# Nanobody variants against a YlxR domain-containing protein

The target was a YlxR domain-containing protein from Actinomycetes.

Target sequence: MSGRTHARVCPERTCVGCRERAAKSDLLRIVVIEGECVPDDRGTLPGRGAYVHPALVCFDLAVRRRAFPRAFRAQGPLDTAAARRYVEQAAP

Starting nanobody, numbered sequentially along the chain: EVQLVESGGGLVQPGRSLTLSCAASGFTSIPEFMGWYRQAPGKQRELVAAILKKVTFYADSVKGRFTISRDNAKNSIYLQMNSLRPEDTALYYCAAALDGEDEFYWGQGTQVTVSS

Predicted structure:
């Protein structure tokens, strides 16, 4: 966690999968719309966002650890299938 | 008191193998999550491999070369690193988390240096 030297650097966020901090521009923003996790790669969708590296290792870890329901304070299950497909297609 | 102690780092030539170990002690229950992270000079720490319960996860950069394993009887995890590359040079950290916790426990790290 060496981010303290970044006083003028881009905003940082914590990846909800691996729990490491990264520049916001390096992370994928996820929002919830009607019980579905929706990727927001342009940052234009309203609501609370959760951030995750656009890599399946981080996304799948976040899903397995139930990080999205916790981040959004959701009462029921969330559909992550579309967001997962987005990450899979964007990942190298 | 919770402790994670990494070992097995060293200087190796490209193409060689190395096995890292992490011994956990002081937990009141078996951590549901254990994993390996690495931090290369001038870079942010990144997840390399993890076990959550019984499911393994790997960064794309290490798939097929690294294997994480866990021995619950010894409260230990291992990272078998094959076909090492100079880009794998980093300080390798062990991390653990209990069921339902977001906060991680960290070891002090073990250095792996891959150079000719």

All structures and outcomes here were computed, with designs judged by their predicted interfaces rather than by measured affinity.

## Mutant 1

Replacing F with Y at position 57 left predicted binding about the same. The binder's F57, in CDR2, had rested against the target's helical residues D60, L61 and R64, whereas Y57 met target V57 in a shifted pose. Other contacts were both gained and lost, perhaps balancing out, and the starting design was retained.

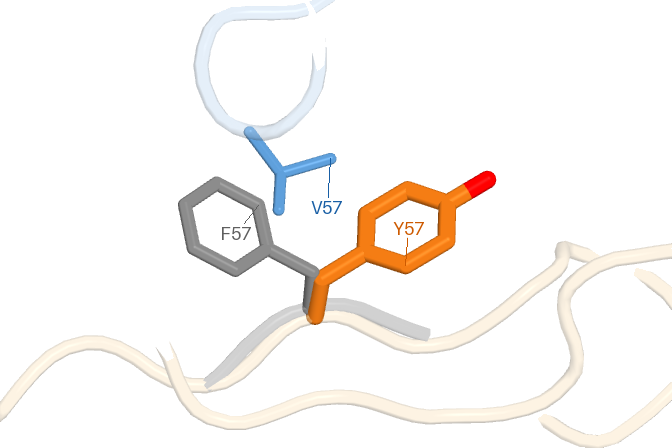
F to Y at position 57 near target V57, with the old binder laid onto the new pose (old side chain gray, new orange, target blue). In every panel, a dashed line is a polar contact in that particular model; the discussion ignores those that don't recur across predictions.

## Mutant 2

With F to V at position 57, the nanobody was predicted to bind worse. No reliable pose emerged, but the short, branched valine may have failed to reach the target surface around D60 and L61 that phenylalanine had covered.

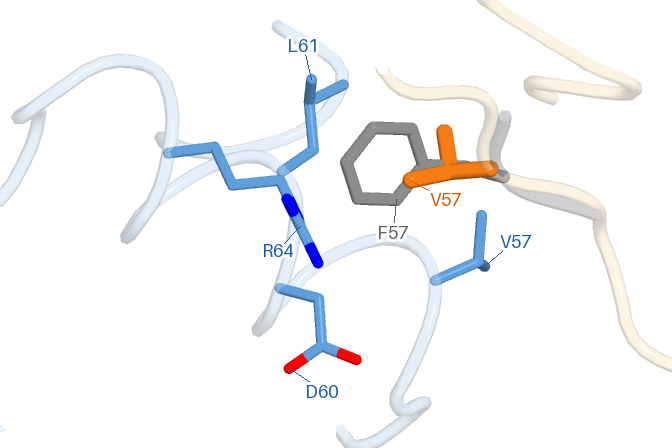
F to V at position 57, with target V57, D60, L61 and R64.

## Mutant 3

Combining Y to A at position 58 with A to P at position 97 gave a far poorer predicted binder. Y58 in CDR2 had only grazed target V57, as A97 in CDR3 had target R65. The mutant could not be placed reliably, and such light contacts did not explain the drop.

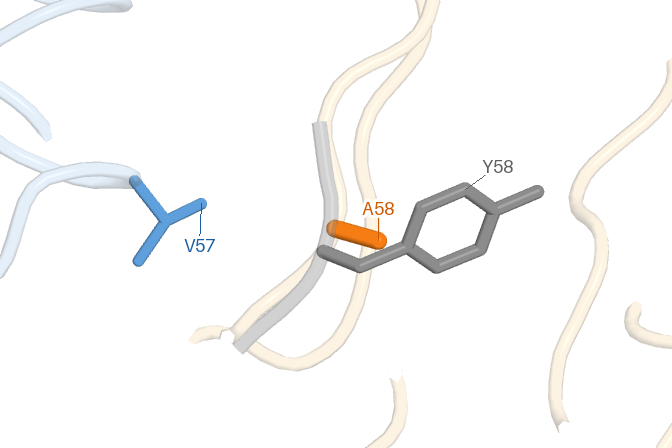
Y to A at position 58, beside target V57.

## Mutant 4

After K to D at position 53, the modelled interface improved, making this the best design so far. K53 in CDR2 had lacked a steady partner, while D53 formed a salt bridge with target R64. A negative charge probably suited this arginine-rich helix better than a positive one. The binder's L98 also gained a backbone hydrogen bond to target R65, which its F104 no longer touched.

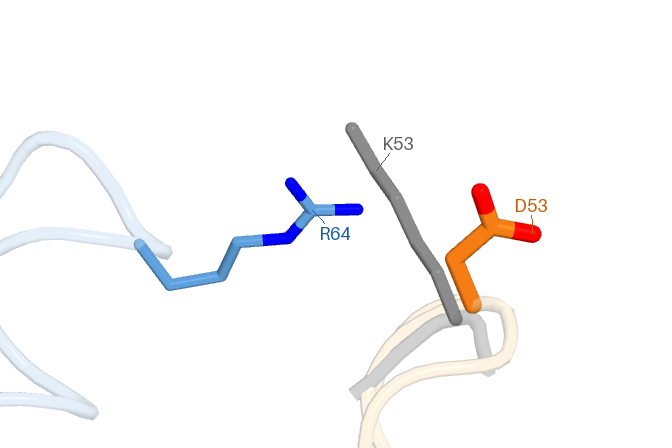
K to D at position 53, beside target R64.

## Mutant 5

A mutant carrying F to W at position 57 and F to D at position 104 underperformed badly in silico. The original rings had covered target D60, L61 and R64 from CDR2 and target R19 from CDR3. Excess bulk or the loss of a hydrophobic side chain might have been responsible, but there was no dependable pose to inspect.

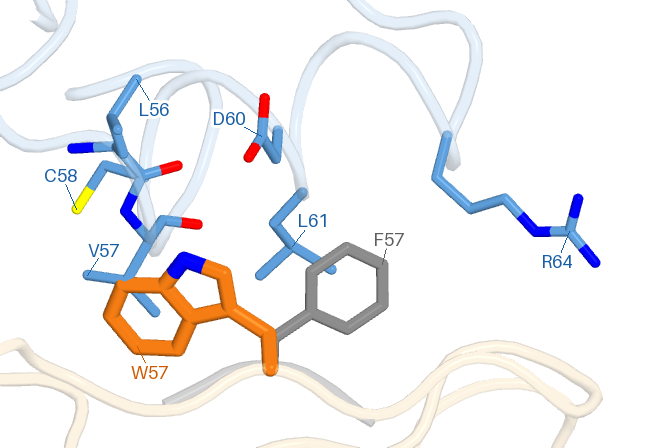
F to W at position 57, laid onto the earlier pose, near target V57, D60, L61 and R64.

## Mutant 6

F to M at position 33 produced a far better predicted binder and was carried forward with D53. In CDR1, F33 had leaned on target L61. M33 lay against target R65 instead, and the binder's A50 now met L61. The flexible methionine may have fitted along the arginine's hydrocarbon stem more easily than a rigid ring could.

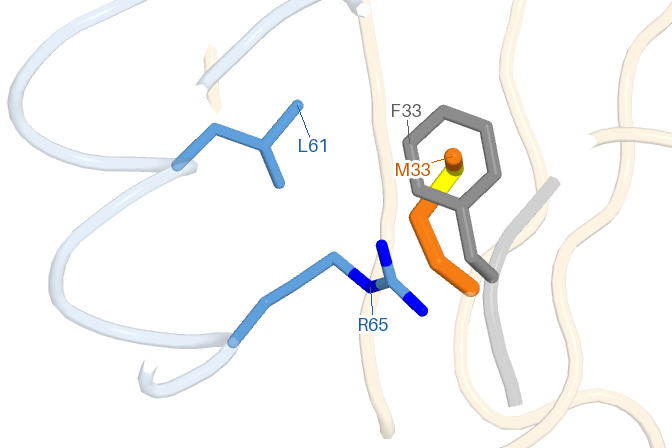
F to M at position 33, with target L61 and R65.

## Mutant 7

With M to D at position 33 and L to K at position 98, the modelled interface deteriorated sharply. D33 traded methionine's packing for salt bridges with target R19 and R65, while K98 lost leucine's backbone hydrogen bond to R65. The binder's E32 and E101 also let go of R65, and its L47 left target V57. The new charge pairs apparently could not offset these losses.

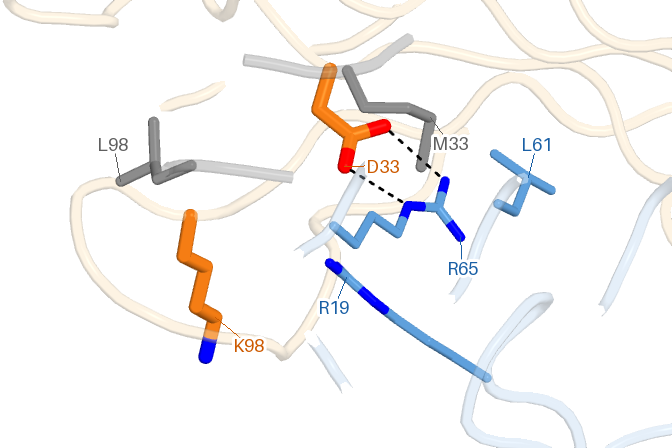
M to D at position 33 and L to K at position 98, with target R19, L61 and R65.

## Mutant 8

The mutant with D to N at position 99 was predicted to bind worse. Neither residue at this CDR3 position touched the target consistently, so contacts offered no explanation. Removing a negative charge may have reduced longer-range attraction to the target's arginines.

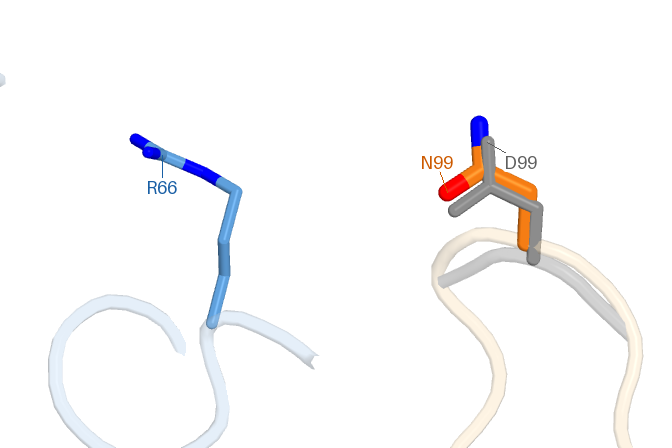
D to N at position 99, with target R66.

## Mutant 9

F to R at position 57 made a much poorer predicted binder, with no well-defined pose. Phenylalanine had offered a nonpolar face to target D60, L61 and R64. Arginine probably matched L61 poorly and may have been repelled by R64.

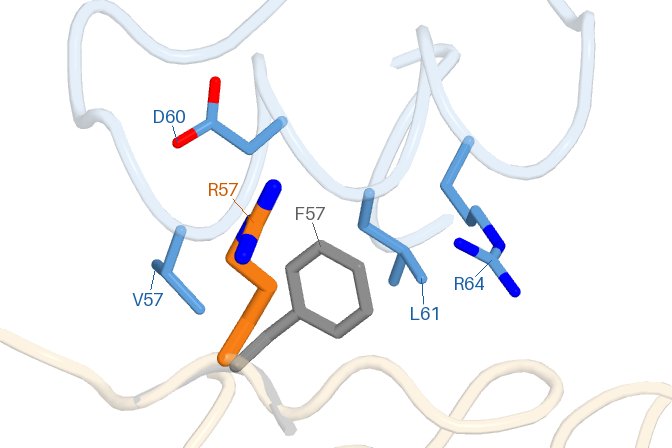
F to R at position 57, laid onto the earlier pose, with target V57, D60, L61 and R64.

## Mutant 10

Together, D to E at position 102 and F to P at position 104 greatly underperformed the best design so far in silico. D102 had held target R19 through packing and a backbone hydrogen bond, and target R70 through a salt bridge. E102 merely brushed target T14 and R19, although P104 kept phenylalanine's contact with R19. The pose shifted, creating some new contacts but separating the binder's M33 and L98 from target R65. Either replacement could have distorted CDR3.

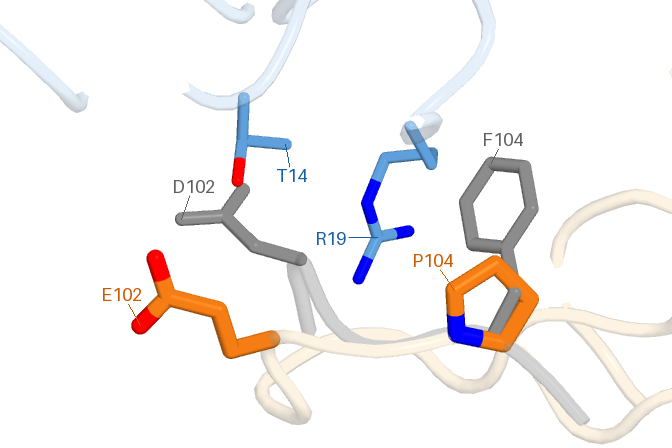
D to E at position 102 and F to P at position 104 near target T14 and R19, with the old binder laid onto the new pose.

## Mutant 11

With L to V at position 52 and F to L at position 57, the design was predicted to bind better, and both replacements were kept. V52 preserved the contacts with target R64 and R65, while L57 stayed on target D60 and L61 but gave up R64. The binder's E32 and M33 gained packing against target R65 and L61, respectively. Smaller hydrophobic residues in CDR2 may have let CDR1 settle closer, though neither replacement was tested alone.

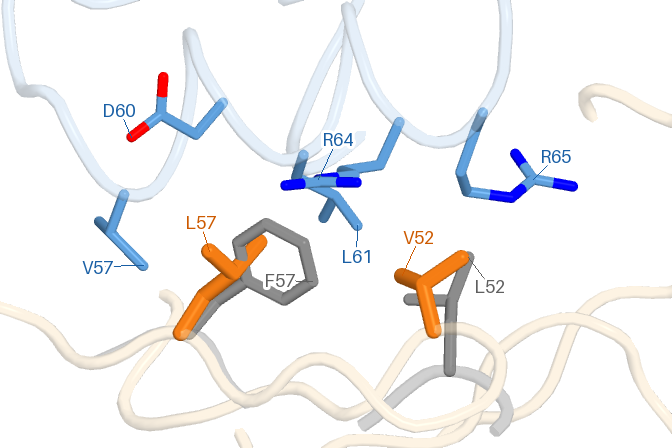
L to V at position 52 and F to L at position 57, with target D60, L61, R64 and R65.

## Mutant 12

E to Q at position 32 made little difference in silico and was not kept. Like E32, Q32 lay against target R65, but a hydrogen bond took the place of the salt bridge. A neutral polar partner therefore seemed sufficient here.

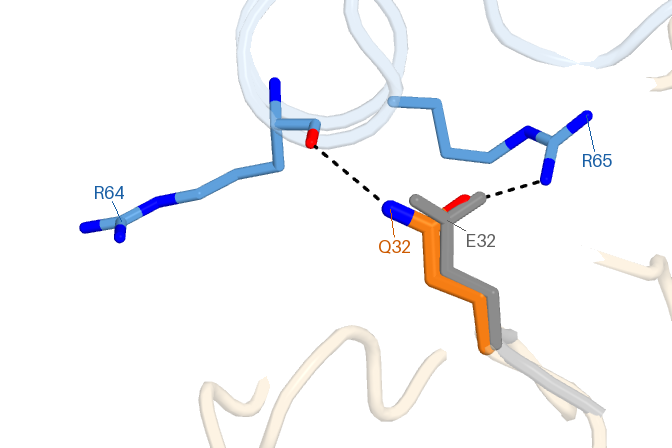
E to Q at position 32, with target R64 and R65.

## Mutant 13

When E to Y at position 101 was paired with F to P at position 104, the modelled interface deteriorated greatly. Y101 rested on target R70, giving up glutamate's backbone hydrogen bond to target R65. P104 kept target R19 but lost C18. The binder's E32 and L98 also parted from R65, and new contacts from its D102 and W106 apparently did not compensate.

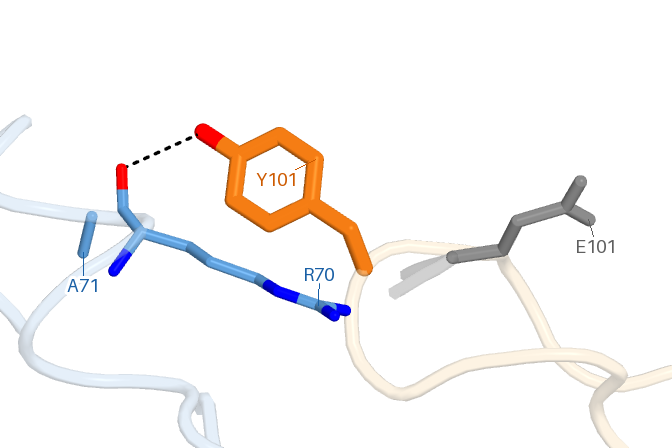
E to Y at position 101, with target R70 and A71.

## Mutant 14

Y to L at position 58 gave a comparable predicted binder, so Y58 stayed. Both side chains only skimmed target V57, suggesting that the aromatic ring contributed little to the interface.

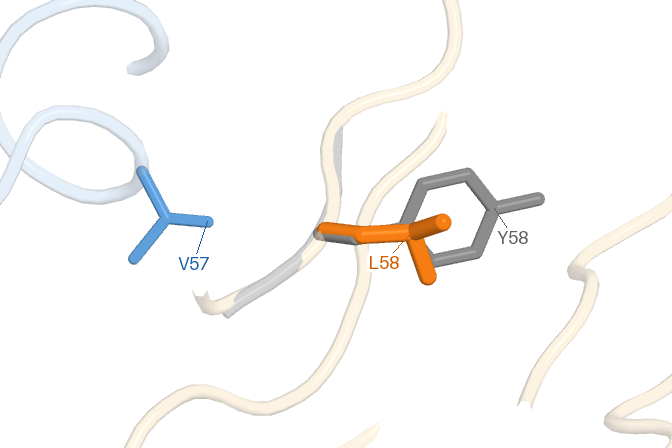
Y to L at position 58, beside target V57.

## Mutant 15

The mutant with A to W at position 59 underperformed in silico. A59 had scarcely reached target V57, while W59 pressed against both V57 and target A55. The added contact did not explain the decline, though the large ring may have been hard to accommodate.

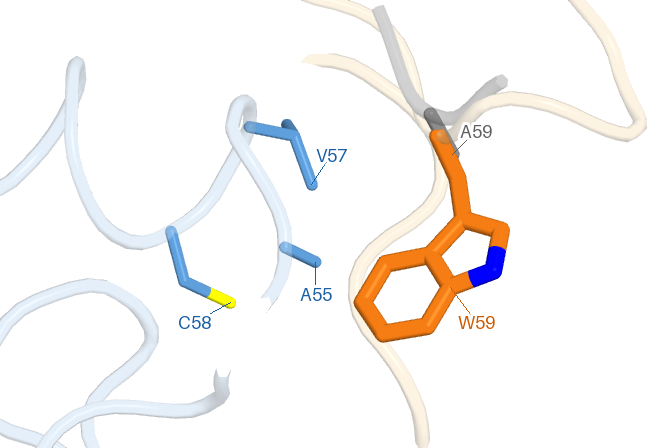
A to W at position 59, with target A55, V57 and C58.

## Mutant 16

With E to D at position 32 and A to Y at position 50, the nanobody was predicted to bind far worse. The shorter D32 kept the salt bridge to target R65 but lost the packing. Where A50 had lightly touched target L61, Y50 lay against target V57 and L61 and hydrogen-bonded to their backbone. Meanwhile, the binder's L57 lost target L61 and its F104 lost target C18. Crowding by tyrosine was plausible, but the two replacements were not separated.

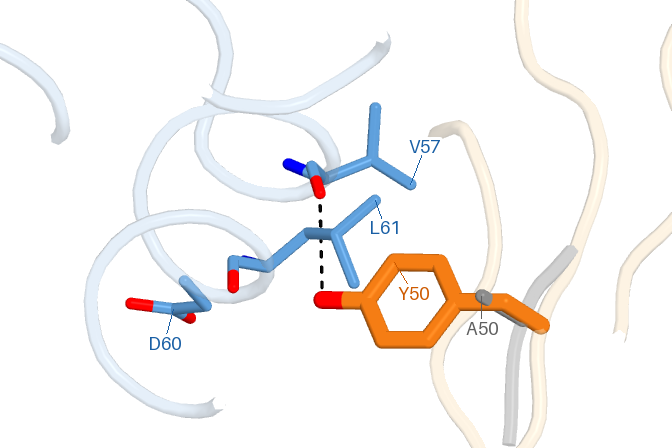
A to Y at position 50, with target V57, D60 and L61.

## Mutant 17

L to W at position 98 left predicted binding essentially unchanged and was not adopted. Both residues bonded to target R65 through the backbone, which may explain why the larger side chain mattered little. A new contact between the binder's W106 and target E20 brought no clear benefit.

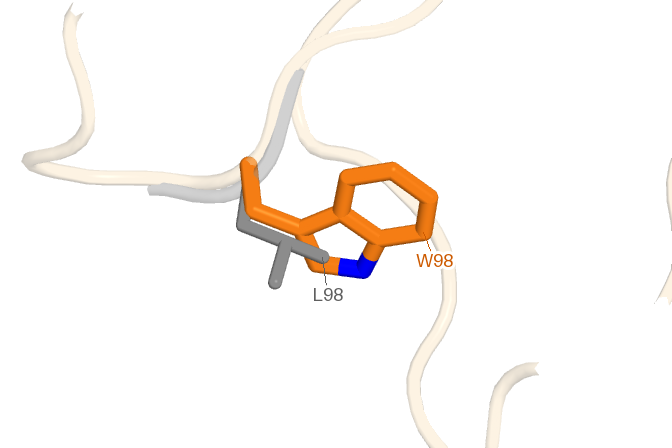
L to W at position 98, with no target residue near enough to draw.

## What the target wants from a binder

Mutant 11 was the best design overall and a far better predicted binder than the start. It carried F to M at position 33, L to V at position 52, K to D at position 53 and F to L at position 57.

Final sequence: EVQLVESGGGLVQPGRSLTLSCAASGFTSIPEMMGWYRQAPGKQRELVAAIVDKVTLYADSVKGRFTISRDNAKNSIYLQMNSLRPEDTALYYCAAALDGEDEFYWGQGTQVTVSS

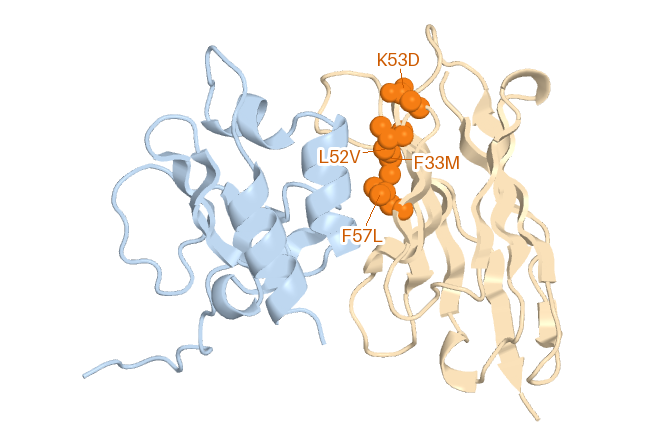
The final complex, with the target pale blue, the binder pale orange and side chains that differ from the start as orange spheres.

The predictions favored moderately sized hydrophobic residues against the target helix bearing D60, L61, R64 and R65. The binder supplied M33, V52, V55 and L57, along with polar partners for the arginines: D53 for R64, and E or Q at position 32 for R65.

In CDR3, the favored design held target R65 through backbone hydrogen bonds from positions 98 and 101. Its acidic D102 engaged target R19 and R70, and its aromatic F104 covered target C18 and R19. The framework residues Y37, R45 and L47 completed the interface around target C18, E20 and V57, but were never varied.

The predictions argued against valine or arginine at binder position 57, tryptophan at 59 and neutralizing D99. Aspartate at 33 or 104, tyrosine at 50 and proline at 97 or 104 also looked risky, although each appeared only alongside another replacement. Extra salt bridges or hydrogen bonds did not improve predicted binding in mutants that also gave up established contacts with target L61 or R65.